# Side-chain swaps in a nanobody against a bacteriocin immunity protein

The target is a bacteriocin immunity protein from Lactobacillales: MANQSKEYVHNLYNSISHSDLTNVEDLKEVLLNVYSTLDDPQENVSLINRLVNYIYLTAITEKIKFNEEQQNLISKLNDIG

The starting nanobody, numbered sequentially like the target: QVQLVESGGGSVQAGGSLRLSCAASGNTSSINAMGWFRQGPGKEREGVASILLIVDAKYYTDSVKGRFTISQDNAKNTIYLQMNSLKPEDTAMYFCAGRPSLRLRRLRVSEFEYWGRGTQVTVSS

The two are predicted to dock like this:
Amino acid sequence: MANQSKEYVHNLYNSISHSDLTNVEDLKEVLLNVYSTLDDPQENVSLINRLVNYIYLTAITEKIKFNEEQQNLISKLNDIG
Amino acid sequence: QVQLVESGGGSVQAGGSLRLSCAASGNTSSINAMGWFRQGPGKEREGVASILLIVDAKYYTDSVKGRFTISQDNAKNTIYLQMNSLKPEDTAMYFCAGRPSLRLRRLRVSEFEYWGRGTQVTVSS
């Protein structure tokens, strides 16, 4: 369960990177920053919760429309938090 | 109605350490990122470090990586800058800054709306 959060963050970064989304530069940098922080799974639940909040807020302000794969990854992160 | 107040500046010998603090007060719920900037004599104000508060994402200018650490205490609405291995070229007035936007332009002066009055750091050789 906690080990999966690092995998989901990594997969989300890759999915966004291989898509044609615009205005995602800040989001991608945040995902990399969080990924490097998730080395200790016991400390991460609160961070994942806040990351999901950041993702939803950023999507509204930058008008990002995630595809089905990306929405599923965000949903799995939300279930952890 | 946001107020930022820096503290912890002073004089130190090269190789020494200082810890700066910046306490935010007023409408602090409007602040999404905070950072440290500095201005040396005759130089432009430059970004040193910033932090996106909600996710604790941290960014540093290249000249301070490995020596300086930005951190936050969310309960106190305060950020810190731990400055280690100080060099004479780190001598500057250090300013705390904050911005309401979630947009991450990390270290650009133009992206920060709120500013403290600054605290002087002097590093002698």

All structures and binding effects here are computed estimates, and none has been tested by experiment.

## Glu113→Asp

Glu113→Asp in the binder's CDR3 is predicted to be helpful. Neither acid touches the target steadily, so any effect is probably indirect. Elsewhere, binder Ile54, Ala57 and Tyr59 gain packing against target Arg50, Val30 and Glu29, respectively, while binder Val55 leaves target Leu51. This mutant becomes the incumbent, the design to beat.

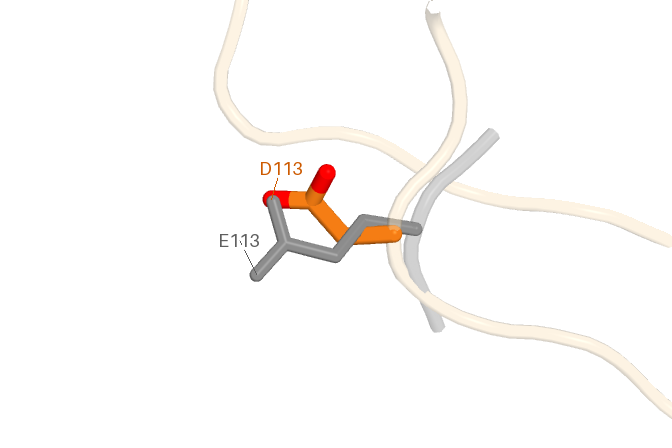
Glu113→Asp, with the old side chain gray and the new one orange; target residues, blue in these close-ups, are too distant to appear. Dashes in these pictures mark polar contacts in a single prediction; some don't hold up in repeat predictions, and the text doesn't count them.

## Leu52→Phe, Ala57→Gln and Arg105→Ile

This triple swap is expected to reduce affinity sharply, and the model cannot place the mutant reliably. In the incumbent's CDR2, Leu52 rests on target Tyr54, and Ala57 on target Val30 and Asn33. In CDR3, Arg105 lies along target Glu25, Asp26 and Glu29. Crowding or lost charge could be responsible, but the swaps cannot be separated.

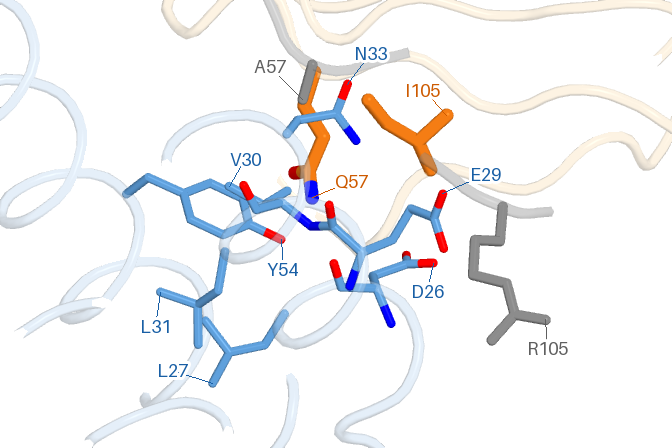
Arg105→Ile and Ala57→Gln laid onto the earlier pose, near target Asp26, Glu29, Val30 and Asn33.

## Arg105→Lys

Arg105→Lys is predicted to be very harmful, leaving no dependable pose. The arginine packs against three target acids and makes a backbone hydrogen bond to one, Asp26. Lysine is also positive, so charge alone seems insufficient in this setting.

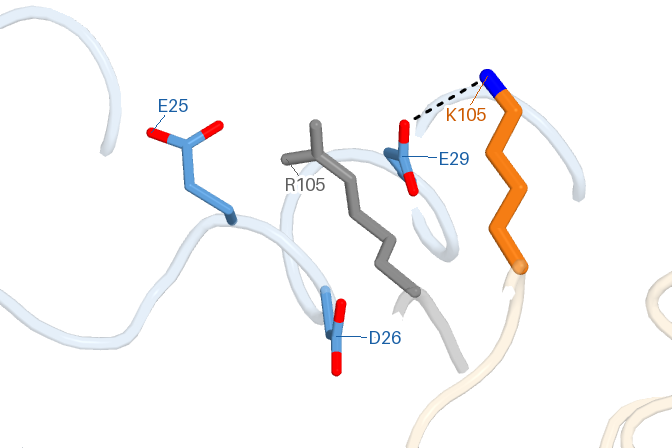
Arg105→Lys beside target Glu25, Asp26 and Glu29.

## Leu102→Gly

A large loss of affinity is expected from Leu102→Gly in CDR3, and the mutant's placement is uncertain. Glycine removes the side chain that packs against target Leu57, which may both cost a hydrophobic contact and loosen the loop.

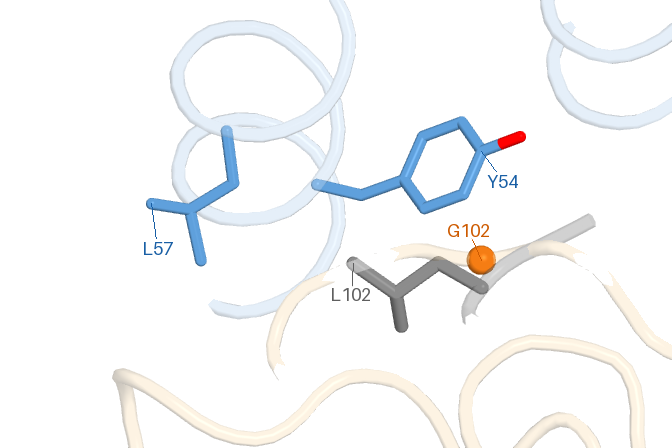
Leu102→Gly near target Tyr54 and Leu57.

## Leu104→Lys

Leu104→Lys in CDR3 is predicted to be strongly harmful, with no convincing complex. The leucine packs against target Asp26 and Glu29 and hydrogen-bonds to Asp26 through a backbone contact. Although these neighbors are acidic, leucine's branched shape may matter more than an added positive charge.

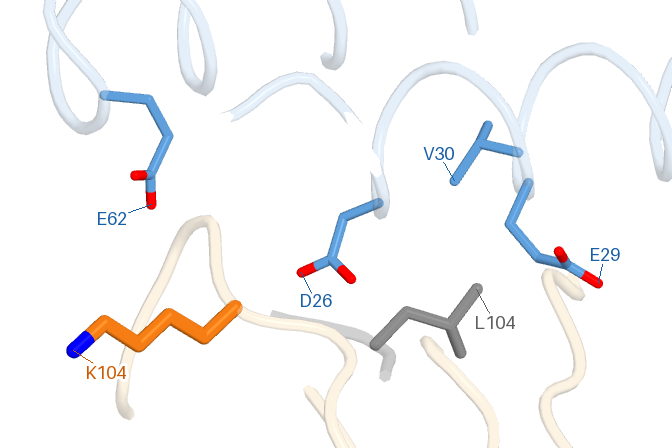
Leu104→Lys laid onto the earlier pose, near target Asp26, Glu29, Val30 and Glu62.

## Val55→Arg, Arg105→Lys and Arg106→Lys

Together these swaps are expected to reduce affinity greatly, and the binder docks differently. In CDR2, Val55 packs on target Arg50, whereas Arg55 forms salt bridges with target Asp26 and Glu29 and touches Val30. Neither new CDR3 lysine holds a steady contact, though Arg106 only grazes target Asp26 in the incumbent. New salt bridges do not guarantee a better interface.

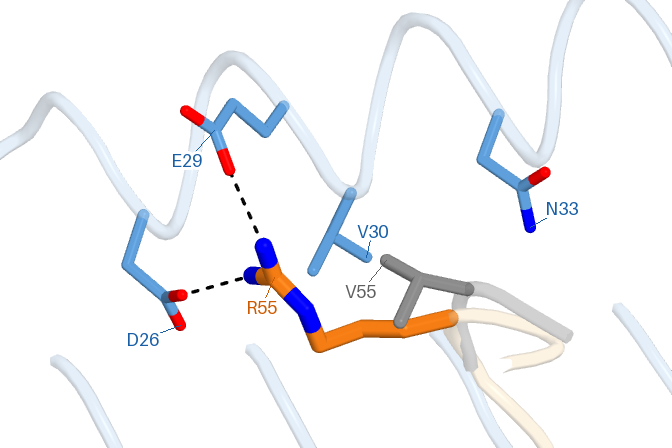
Val55→Arg, with the old binder laid onto the new pose, near target Asp26, Glu29, Val30 and Asn33.

## Asp56→Tyr

Asp56→Tyr in CDR2 is predicted to be very harmful. The aspartate just brushes target Asn33, while the tyrosine packs against target Arg50. That added contact does not explain the loss, although the ring's bulk may suit the loop poorly.

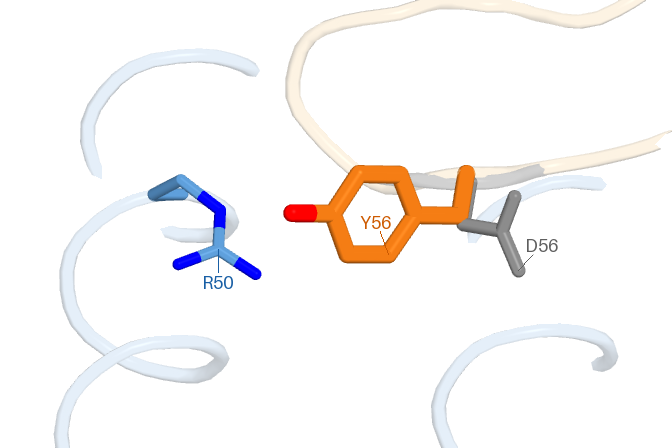
Asp56→Tyr beside target Arg50.

## Arg103→Ser, Leu104→Ser and Arg105→Lys

Expected affinity falls steeply with these three CDR3 swaps, and no reliable pose emerges. The serines remove the side chains that form a salt bridge with target Glu62 and pack on target Asp26 and Glu29. Since Lys105 is damaging alone, their share is unknown.

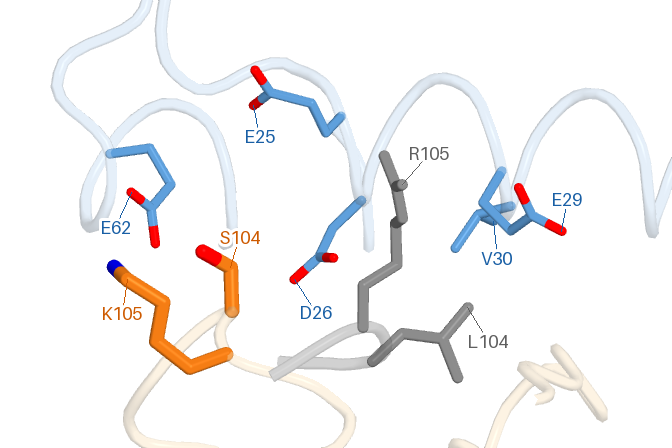
Arg105→Lys and Leu104→Ser laid onto the earlier pose, near target Glu25, Asp26, Glu29 and Glu62.

## Ser110→Gly

Ser110→Gly in CDR3 is expected to enhance affinity. Neither residue contacts the target steadily, but binder Val55 regains its packing on target Leu51. Glycine's backbone freedom may help the loop settle. The mutant becomes the incumbent, retaining Asp113.

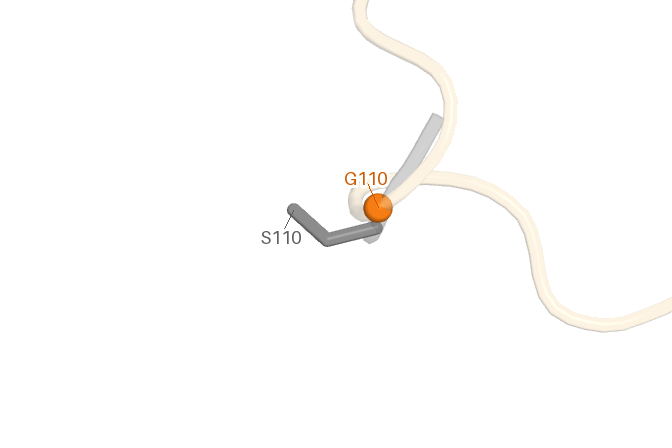
Ser110→Gly, with no target residue close enough to draw.

## Ser30→Ile, Ala57→Leu and Pro100→Gly

This combination is predicted to be severely harmful, and its binding geometry is unresolved. Of the three original binder residues, only Ala57 has steady contacts, with target Val30 and Asn33. Ser30 in CDR1 and Pro100 in CDR3 could matter indirectly, but this mutant isolates no cause.

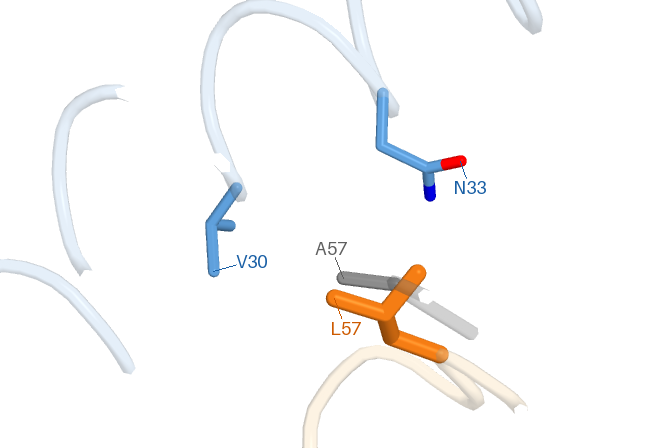
Ala57→Leu near target Val30 and Asn33.

## Ala57→Leu

Alone, Ala57→Leu is expected to reduce affinity substantially. The leucine keeps target Asn33 but loses Val30. Binder Ile54 gains packing on target Asn53 and Tyr54, and binder Tyr59 a hydrogen bond to target Glu29. However, binder Val55 leaves target Arg50 and Leu51, and binder Lys58 loses its backbone hydrogen bond to target Asn33. With these neighbors, the larger side chain seems to shift CDR2 unfavorably.

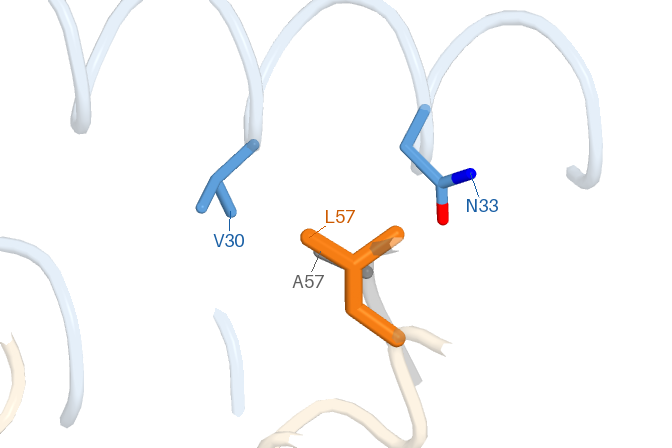
Ala57→Leu beside target Val30 and Asn33.

## Arg105→Asn

Arg105→Asn is predicted to be highly harmful. In this incumbent, the arginine adds a salt bridge with target Glu29 to its other contacts, while the short, neutral asparagine holds none steadily. Binder Arg106 takes over the bridge, but binder Ala57 and Tyr59 lose packing on target Val30 and Glu29, so compensation appears incomplete.

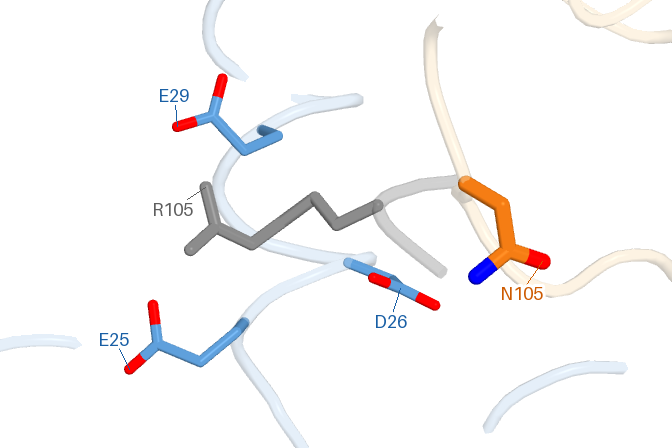
Arg105→Asn near target Glu25, Asp26 and Glu29.

## Arg105→Pro

A large drop in affinity is expected for Arg105→Pro. Proline keeps none of the arginine's steady contacts, and binder Arg103 loses its salt bridge with target Glu62. In CDR2, Ile54 and Val55 gain packing on target Tyr54, but Val55 leaves target Arg50 and Ala57 leaves target Val30. The disturbance thus reaches both loops.

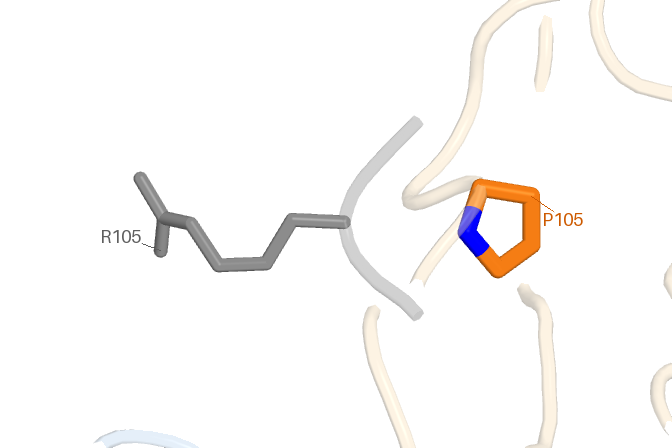
Arg105→Pro, with the old binder laid onto the new pose and no target residue near enough to draw.

## Pro100→Gly

Pro100→Gly by itself is predicted to be very harmful and yields no trustworthy pose. The proline has no steady target contact to lose. Its ring restricts the backbone, so it may hold CDR3 in a shape that glycine cannot maintain.

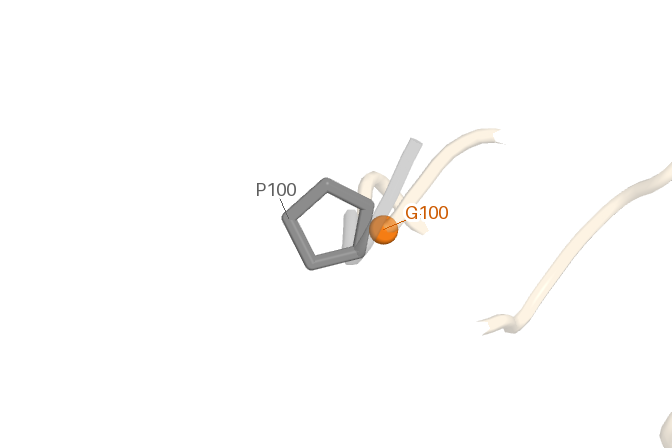
Pro100→Gly, with no target residue in drawing range.

## Leu102→Val

Leu102→Val is expected to reduce affinity markedly. Leucine now spans target Tyr54 and Leu57, while the shorter valine reaches only Leu57. Binder Arg105 also loses packing on target Asp26. Together with the glycine mutant, this suggests that the position needs leucine's reach.

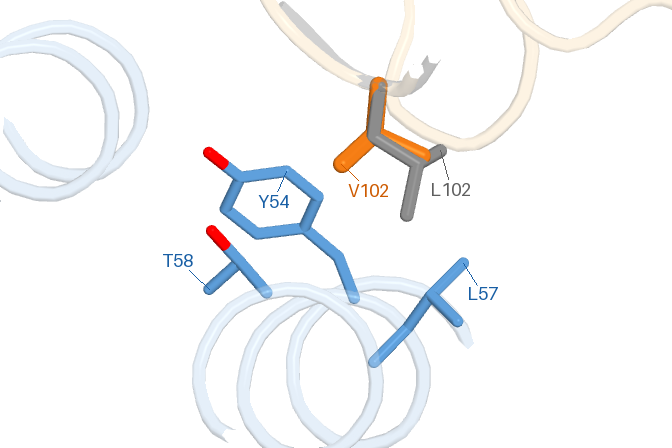
Leu102→Val near target Tyr54, Leu57 and Thr58.

## Asp56→Gly, Ala57→Leu and Arg105→Pro

These three swaps together are predicted to be helpful, and the mutant becomes the incumbent. Binder Leu57 now packs on target Glu29, Val30 and Asn33. Gly56 only skims target Arg50, and Pro105 has no steady contact. The changes around binder Ile54, Val55, Lys58 and Tyr59 match those seen with Ala57→Leu alone.

Both the leucine and the proline are strongly unfavorable singly, so their effects depend on context. Glycine may let CDR2 seat the leucine better, but no mutant isolates it, and the credit belongs to the combination.

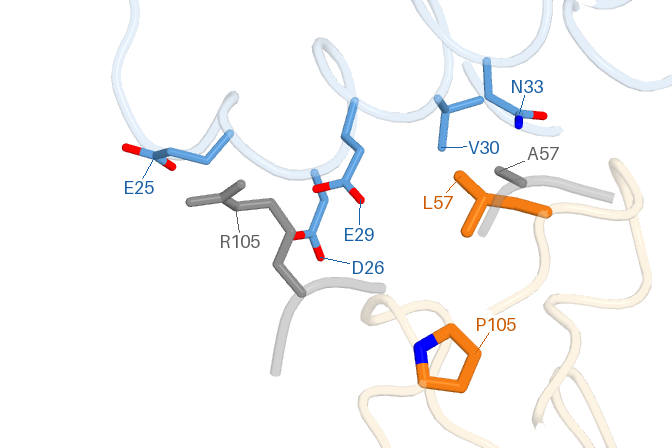
Ala57→Leu and Arg105→Pro near target Glu25, Asp26, Glu29, Val30 and Asn33.

## Leu52→Val, Ile54→Met and Leu104→Phe

This set is expected to reduce affinity greatly, and the model finds no secure placement. In the incumbent, Leu52 touches target Tyr54, Ile54 covers target Arg50, Asn53 and Tyr54, and Leu104 lies against target Asp26 and Glu29. All three stay hydrophobic, so shape is a likely problem, though no single swap can be blamed.

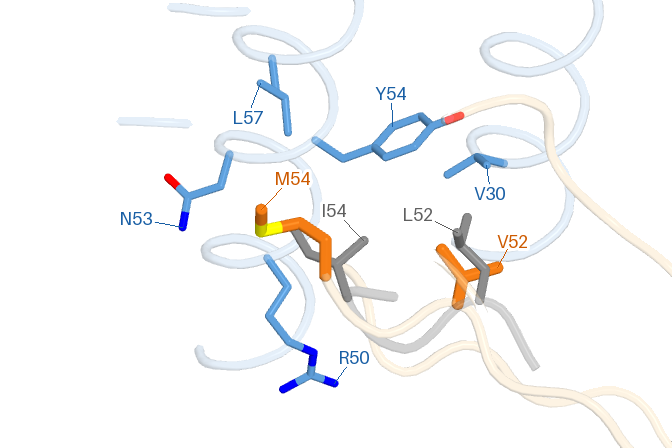
Ile54→Met and Leu52→Val near target Val30, Arg50, Asn53, Tyr54 and Leu57.

## What the target wants from a binder

The best design carries Asp56→Gly, Ala57→Leu, Arg105→Pro, Ser110→Gly and Glu113→Asp. Its modeled interface is confident, and it is predicted to bind far better than the starting nanobody.

Its sequence is: QVQLVESGGGSVQAGGSLRLSCAASGNTSSINAMGWFRQGPGKEREGVASILLIVGLKYYTDSVKGRFTISQDNAKNTIYLQMNSLKPEDTAMYFCAGRPSLRLPRLRVGEFDYWGRGTQVTVSS

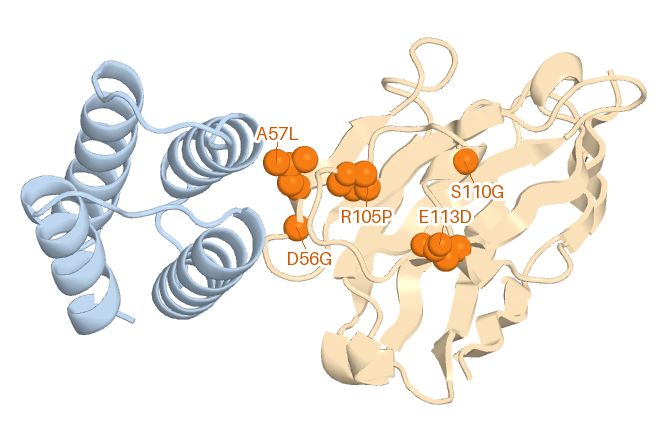
The final complex, with the target pale blue, the binder pale orange and side chains that differ from the start as orange spheres.

The predictions favor aliphatic side chains fitted closely to the target's helices. In CDR2, Leu52 and Ile54 cover target Tyr54, with Ile54 also making a backbone hydrogen bond to target Arg50. Binder Val55 and Leu57 meet target Val30. In CDR3, Leu102 packs on target Leu57, and smaller replacements fare badly.

At target Asp26 and Glu29, the favored design mixes packing with polar contacts. Binder Leu104 lies against both acids, Arg103 forms a salt bridge with Asp26, and Arg106 and Tyr59 engage Glu29 through a salt bridge and a hydrogen bond, respectively.

The predictions argue against lysine at binder position 104 or 105, tyrosine at 56, and glycine in place of Pro100. Away from the interface, they favor Gly110 and Asp113. They support binder Leu57 and Pro105 only as a set with Gly56; without those partners, Ala57 and Arg105 are preferred.